Engineer: This site on the minor tail protein of an unclassified Rogerhendrixvirus mixes acidic loops with methionines and tryptophans. How can a nanobody satisfy both charged and greasy surfaces?

The target, possibly a single domain: MNGAAPAAYQKLPVVVHAVQWQGDNLEVVQQFVGIMTNMDGDASTVRFEPPGAVDDEGEVIWDDGLAHLWVEANLAWLPIELGEWILKDRLGFYPCKDEMFQTTYREADL

The starting nanobody: QVQLQESGGGLVQAGGSLRLSCAASGRTFSIKTMGWFRQAPGTEREFVAAIRTRRGRTYYADSVKGRFTISIDKAKNTVYLQMNSLKPEDTAVYYCAASEYPFYGGPYQYWGQGTQVTVSS

Predicted structure:
Amino acid sequence: MNGAAPAAYQKLPVVVHAVQWQGDNLEVVQQFVGIMTNMDGDASTVRFEPPGAVDDEGEVIWDDGLAHLWVEANLAWLPIELGEWILKDRLGFYPCKDEMFQTTYREADL
Amino acid sequence: QVQLQESGGGLVQAGGSLRLSCAASGRTFSIKTMGWFRQAPGTEREFVAAIRTRRGRTYYADSVKGRFTISIDKAKNTVYLQMNSLKPEDTAVYYCAASEYPFYGGPYQYWGQGTQVTVSS
């Protein structure tokens, strides 16, 4: 009857890769998150846009003064504050506030 | 949210023309980009054309430039693809797509069911 009773389990550790948005590291963040495309060629979109990004018709895309990250789980662009972390796991890229990152993660010994 | 319905596909001889339509319904006010994609058997889905809904700026894959024209009727929430000088290589299922963002490269959030275009030699 062992399989029918409650038992204690410990979750396996998960390693993620992360970079902090520092305002002056746009190229690093963009290389980390890469592009998303439905096709090859010039029809690619970078997963991270800086503050004040303008579209192809010269309009500011978001008027909140923040960078934005494409988050596949949300199917949306989410605002990213200065100092916020961008994490990658097997499901894609997602944001994490610095306070949460500092209390939840540590550098991995890989 | 947004539903897309393609129409106008069919069989056509090489050198002929065909016009595809894509009617959008639902919350269409949020759509900033509409486009056409195609997929032939054994290949990945391929970008064909896109149009910005605000000012009508258009984009085309190199393989269709000069032969295909994308247009929009905002009053009808309908996007068209006029396909001229058709080649057997244009044979594919054509998909309409729509995005809430001004990035014609995607990702697109809404997709139609597709319409078959077959170009016979």
């Amino acid at each position: 009857m062992n399989g029918a009773a409650p038992a204690a389990y410990q979750k396996l550790p998960v390693v993620v890769h992360a970079v902090q948005w520092q305002g002056d590291n746009l190229e690093v963040v963009q290389q980390f998150v890469g592009i998303m495309t439905n096709m090859d060629g010039d029809a690619s979109t970078v997963r991270f846009e800086p503050p004040g990004a303008v579209d192809d018709e010269g309009e500011v895309i978001w008027d909140d003064g923040l960078a934005h990250l494409w988050v596949e789980a949300n199917l949306a662009w989410l605002p990213i504050e200065l100092g916020e972390w961008i994490l990658k796991d097997r499901l894609g890229f997602y944001p994490c506030k610095d306070e949460m990152f500092q209390t939840t993660y540590r550098e991995a010994d890989l | 949210q947004v539903q897309l319905q393609e129409s106008g596909g069919g069989l056509v001889q090489a050198g002929g023309s065909l016009r595809l339509s894509c009617a959008a319904s639902g919350r269409t006010f949020s759509i900033k980009t509409m486009g056409w994609f195609r997929q032939a058997p054994g290949t990945e889905r391929e970008f064909v054309a896109a149009i910005r809904t605000r000012r009508g700026r258009t984009y085309y894959a190199d393989s269709v430039k000069g032969r295909f024209t994308i247009s929009i009727d905002k009053a009808k929430n309908t996007v068209y693809l006029q396909m001229n000088s058709l080649k057997p290589e244009d044979t594919a299922v054509y998909y309409c797509a729509a995005s809430e963002y001004p990035f014609y490269g995607g990702p697109y959030q809404y997709w139609g069911q597709g319409t078959q275009v077959t170009v016979s030699s």

Analyst: Initially, CDR2 faces the acids and CDR3 the greasier part. Every structure and binding outcome here is computed, not measured. Numbering is sequential along each chain, and the reference is the best design so far.

Engineer: What would you expect R52K in CDR2 to do to binding?

Analyst: Probably strengthen it, so this mutant becomes the reference. Lysine keeps arginine's salt bridges to the target's Asp55, Asp56 and Glu57, with less packing. The contacts don't explain the gain.

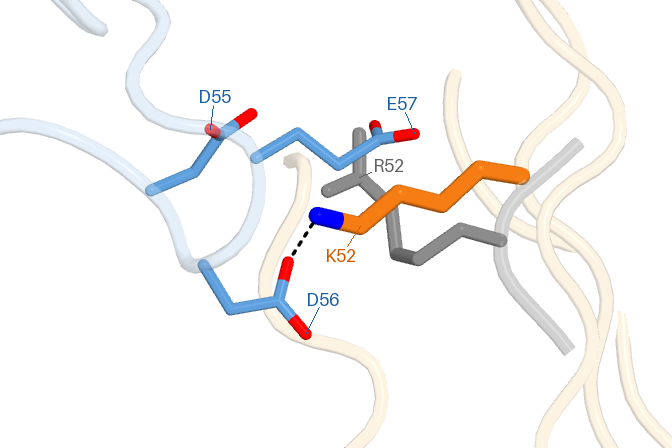
R52K near Asp55, Asp56 and Glu57, with the old side chain gray, the new orange and target residues blue. Dashes in these pictures mark polar contacts in a single prediction; some don't hold up in repeat predictions, and the text doesn't count them.

Engineer: Is the mutant adding R54K and G105P a poorer binder?

Analyst: No, it is predicted to be better, and both replacements carry forward. Lys54 forms a salt bridge with the target's Glu59, which arginine only grazed. In CDR3, Pro105 nestles against target Met39, Ala43 and Ser44, where glycine made little contact. Either could contribute.

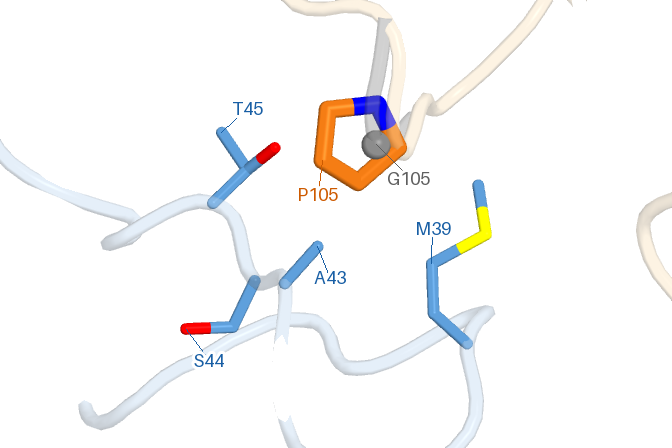
G105P beside target Met39, Ala43, Ser44 and Thr45.

Engineer: Does K52E with G106R outperform the reference?

Analyst: No, it underperforms badly in the prediction, with no reliable placement. Glutamate probably repels the target acids that Lys52 paired with, while arginine may crowd Gly106's backbone hydrogen bond to target Thr45.

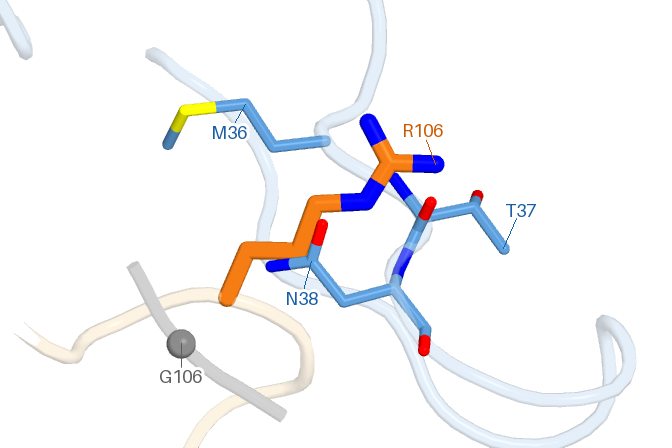
G106R laid onto the earlier pose, near target Met36, Thr37 and Asn38.

Engineer: Are Y59L and Y104T worth making?

Analyst: Probably not; predicted binding falls sharply. Leucine loses Tyr59's hydrogen bond to target Asp56, and threonine only brushes target Met39, which Tyr104 covered along with Ala43. The pose shifts, and Lys52 loses target Asp55.

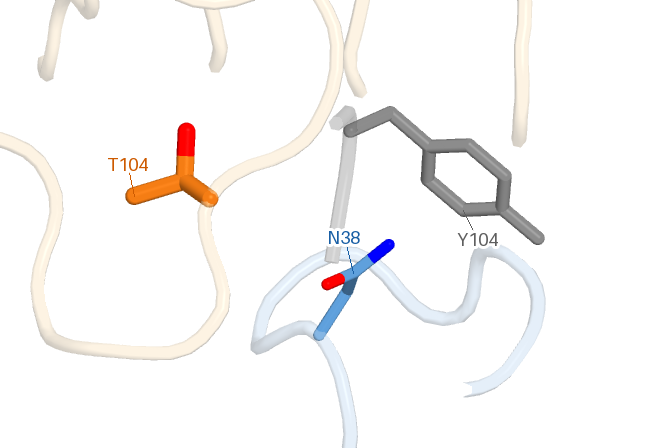
Y104T near target Asn38, with the old binder laid onto the new pose.

Engineer: What should Y101N with Y104S do?

Analyst: Probably weaken binding greatly; no dependable pose emerges. Tyr101 rested against the target's Trp77 and hydrogen-bonded to its backbone. Small polar side chains presumably cannot cover the surface that both rings did.

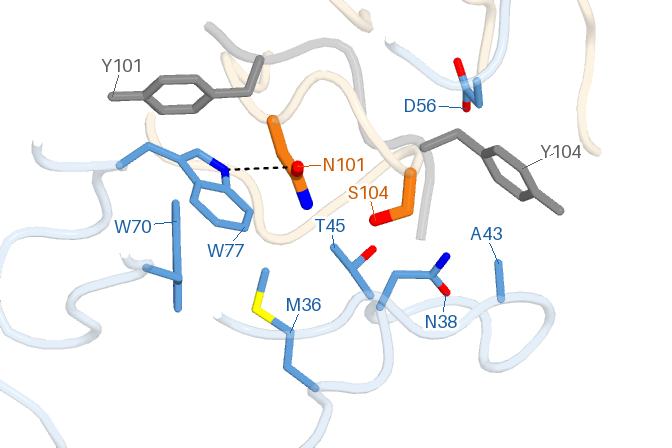
Y101N and Y104S near target Ala43, Trp70 and Trp77.

Engineer: Does K52D with F103L bind more poorly?

Analyst: Yes, far more poorly in the model, and its position is uncertain. Aspartate brings negative charge to the acidic loop, while leucine removes a ring nested among target Thr45, Glu49, Ile61, Trp62 and Trp77.

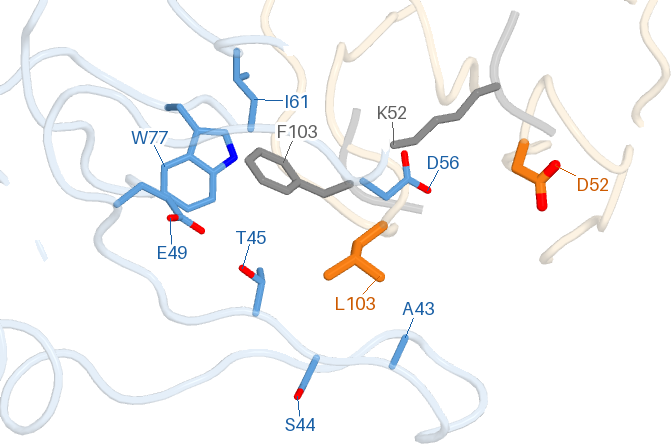
K52D and F103L near target Asp56, Ile61 and Trp77.

Engineer: Is it correct that P105V with G106S beats the reference?

Analyst: No, it is predicted to underperform. Val105 keeps target Ala43 and Ser44 but trades Met39 for Thr37 and Asn38. Ser106 touches target Met36 and loses the backbone bond to Thr45. The new contacts apparently don't compensate.

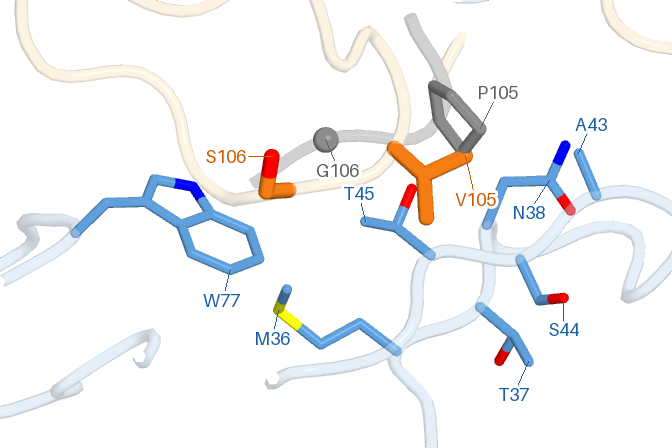
P105V and G106S near target Met36, Ala43, Ser44 and Thr45.

Engineer: I'm thinking about K54R. Worth it?

Analyst: Not for binding; little change is expected, so Lys54 stays. Either side chain forms a salt bridge with target Glu59. That suggests Pro105 supplied most of the earlier paired gain.

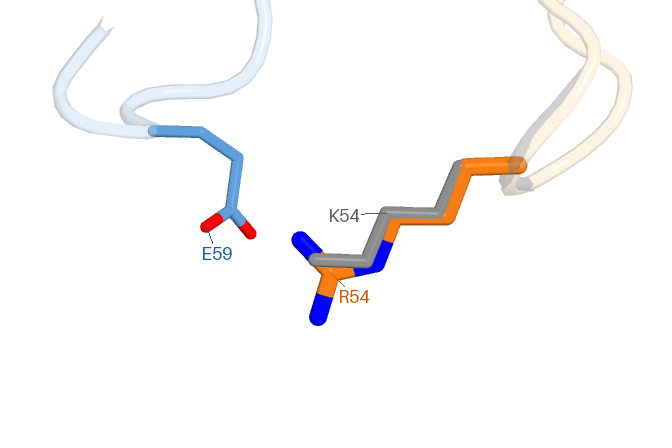
K54R beside target Glu59.

Engineer: What do you expect from K52S?

Analyst: Much weaker predicted binding, without a trustworthy pose. Serine cannot form salt bridges with target Asp55, Asp56 and Glu57. Since even a neutral replacement costs so much, the position seems to need positive charge.

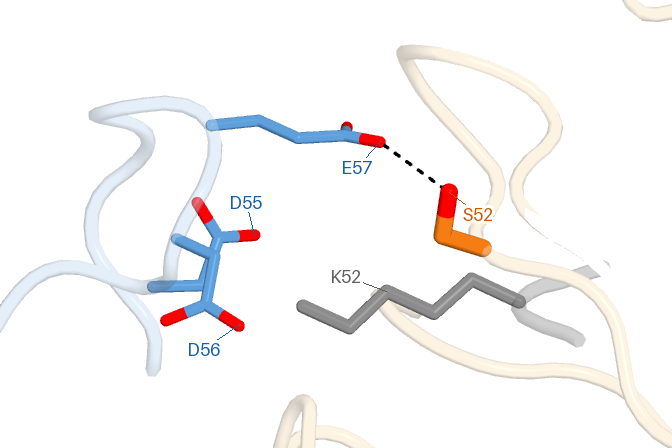
K52S near target Asp55, Asp56 and Glu57.

Engineer: Is F103L alone a poorer binder?

Analyst: Yes, much poorer by prediction. Leucine still reaches target Ile61 and Trp77, but loses Thr45, Glu49 and Trp62. Hydrophobicity alone seems insufficient; the broad ring probably fills this space better.

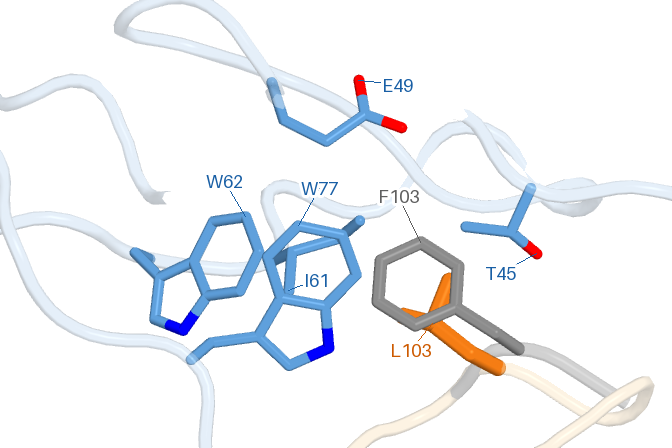
F103L among target Thr45, Glu49, Ile61, Trp62 and Trp77.

Engineer: Does G106P with P107I outperform the reference?

Analyst: No, the model puts it far behind and cannot place it reliably. Gly106 bonded to target Thr45, and Pro107 lay against target Met36 and Trp70. Moving the proline may distort the backbone supporting both.

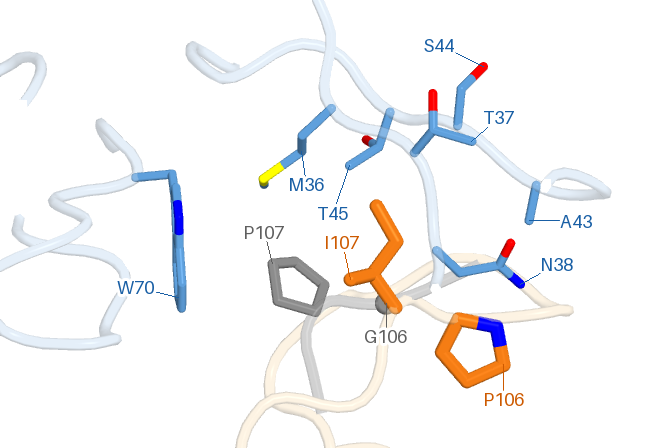
G106P and P107I near target Met36, Thr45 and Trp70.

Engineer: Would Y101Q with P102H be worthwhile?

Analyst: Probably not; a steep drop is predicted, with no convincing pose. Glutamine removes the ring against target Trp77. Histidine replaces a proline that touched target Asp55 and Ile61 and may have braced the loop.

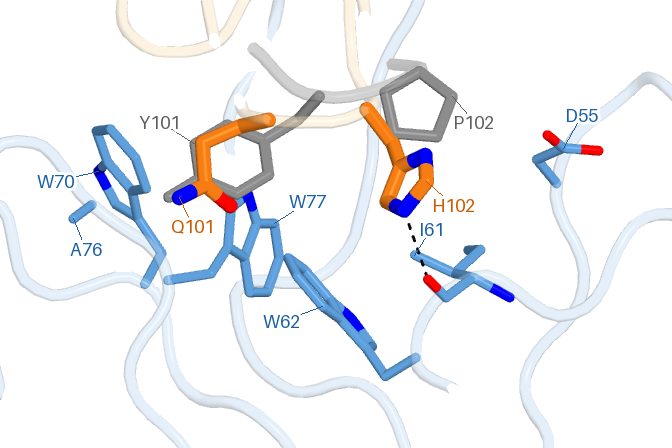
Y101Q and P102H near target Asp55, Ile61 and Trp77.

Engineer: What would G106K do to binding?

Analyst: Probably weaken it severely, leaving the pose unresolved. Glycine's backbone approaches target Thr45 closely, so a side chain may not fit, or may disfavor the loop's shape. Every mutant replacing this glycine so far fits that reading.

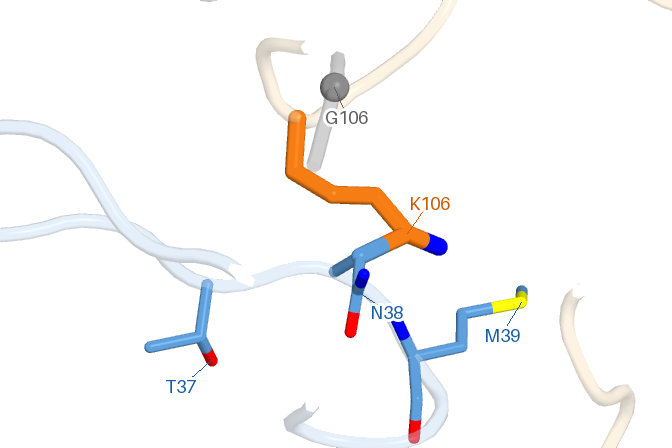
G106K near target Thr37, Asn38 and Met39.

Engineer: Is F103R with P105D poorer than the reference?

Analyst: Yes, far poorer in the prediction. Arg103 gains a salt bridge to target Glu49 and a hydrogen bond to Val54's backbone, but gives up the ring's packing. Asp105 retains only target Ala43. Polar gains apparently cannot repay the lost fit.

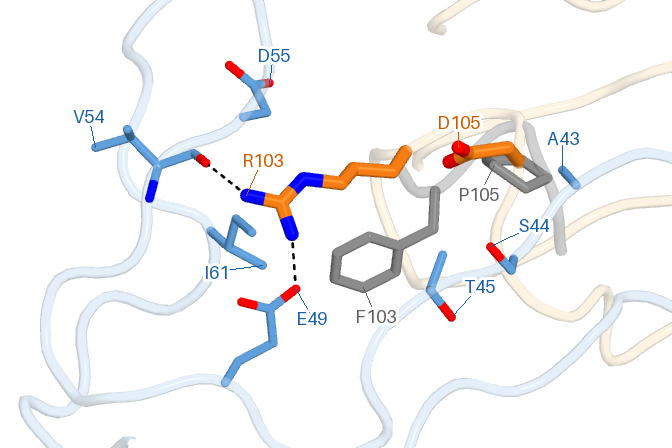
F103R and P105D near target Ala43, Glu49 and Val54.

Engineer: Does Y104D outperform the reference?

Analyst: No, its modelled binding is far weaker. Tyrosine covered target Met39 and Ala43, whereas aspartate finds no steady partner. A short, charged side chain probably suits this nonpolar patch poorly.

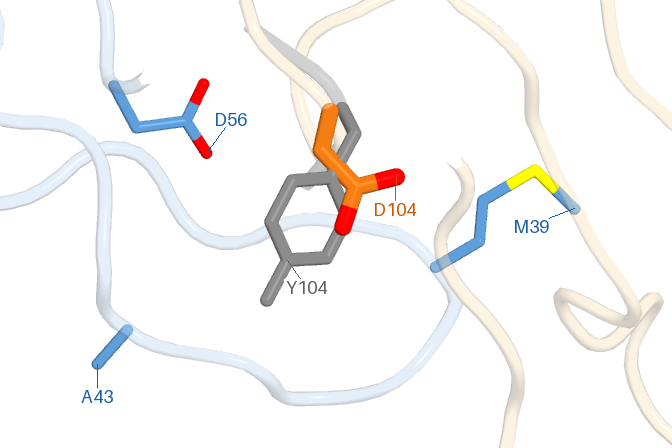
Y104D near target Met39, Ala43 and Asp56.

Engineer: Is Y101R with Y104F worth trying?

Analyst: Probably not; predicted binding drops heavily, and no credible pose appears. Arginine replaces the ring at target Trp77, while phenylalanine removes only a hydroxyl from the residue facing target Met39. The first change is more drastic, but their effects can't be separated.

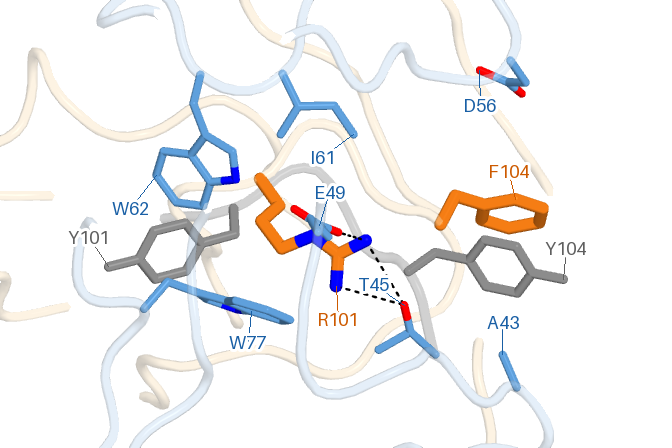
Y101R and Y104F near target Ala43, Glu49 and Trp77.

Engineer: What would you expect of R57K with P107M?

Analyst: Much weaker binding, according to the model. Lys57 swaps a hydrogen bond to the backbone of target Asp56 for a salt bridge, and Met107 keeps target Met36 and Trp70. These contacts hardly explain the drop; losing proline's rigidity might.

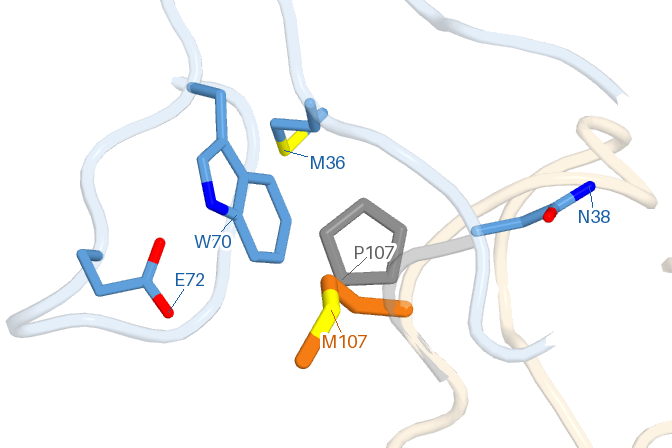
P107M near target Met36 and Trp70.

Engineer: Does Y59L with Y104H bind more poorly?

Analyst: Yes, it is predicted to be far poorer. His104 hydrogen-bonds to target Asp42 and, through the backbone, Thr45, but leaves Met39 and Ala43. Leu59 again loses target Asp56, so histidine's own effect is unclear.

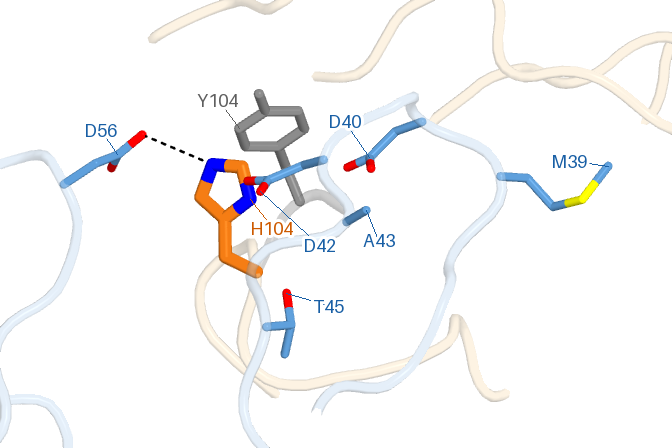
Y104H near target Met39, Asp42, Ala43 and Thr45.

Engineer: Does Y101M with Y104W outperform the reference?

Analyst: No, it falls far short in the prediction. Met101 touches target Trp62 and Trp77 but loses the hydrogen bond to Trp77's backbone. Trp104 keeps target Met39 and Ala43, while the binder's Pro105 loses Met39. Greasy contact alone seems insufficient.

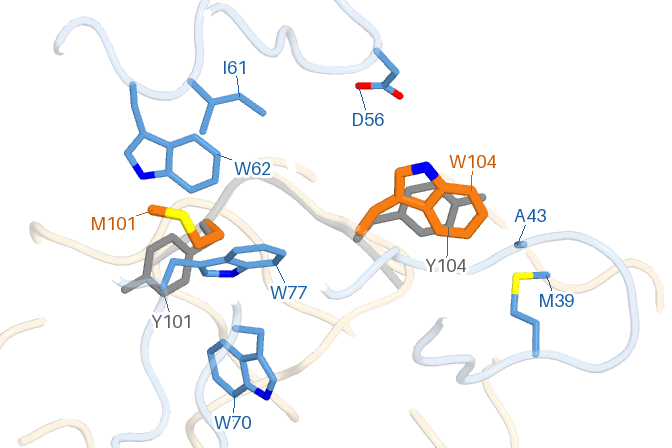
Y101M and Y104W near target Met39, Ala43, Trp62 and Trp77.

Engineer: Which design comes out best overall?

Analyst: The one carrying R52K, R54K and G105P. It is predicted to bind far better than the start, with moderate confidence in its interface.

Its sequence: QVQLQESGGGLVQAGGSLRLSCAASGRTFSIKTMGWFRQAPGTEREFVAAIKTKRGRTYYADSVKGRFTISIDKAKNTVYLQMNSLKPEDTAVYYCAASEYPFYPGPYQYWGQGTQVTVSS

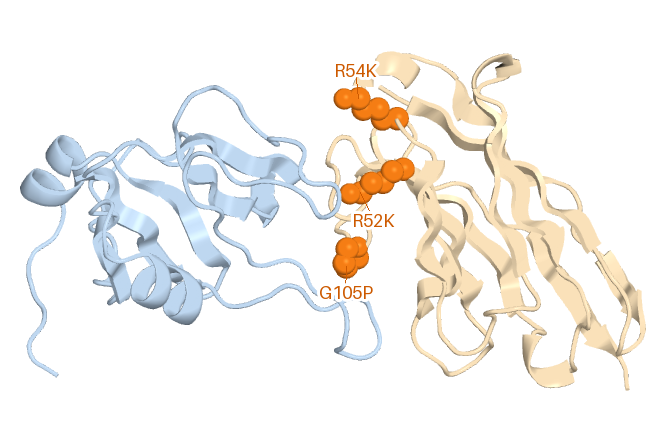
The whole final complex, with the target pale blue, the binder pale orange and the changed side chains as orange spheres.

Engineer: So what does this target want from a binder?

Analyst: The predictions favor a positive CDR2 against the acidic loop: lysine at binder position 52 for target Asp55, Asp56 and Glu57, and lysine or arginine at 54 for Glu59. They also favor keeping the binder's Arg57 and Tyr59 by target Asp56, though neither is changed alone.

In CDR3 they favor rings: Phe103 among target Ile61, Trp62 and Trp77, Tyr104 and Pro105 over target Met39 and Ala43, and probably Tyr101 against target Trp77. Gly106 supplies a backbone bond to target Thr45, and Pro102 and Pro107 may hold the loop's shape. They argue against losing the positive charge at 52, adding bulk at 106, or trading these rings for smaller or charged side chains, even where new polar contacts form.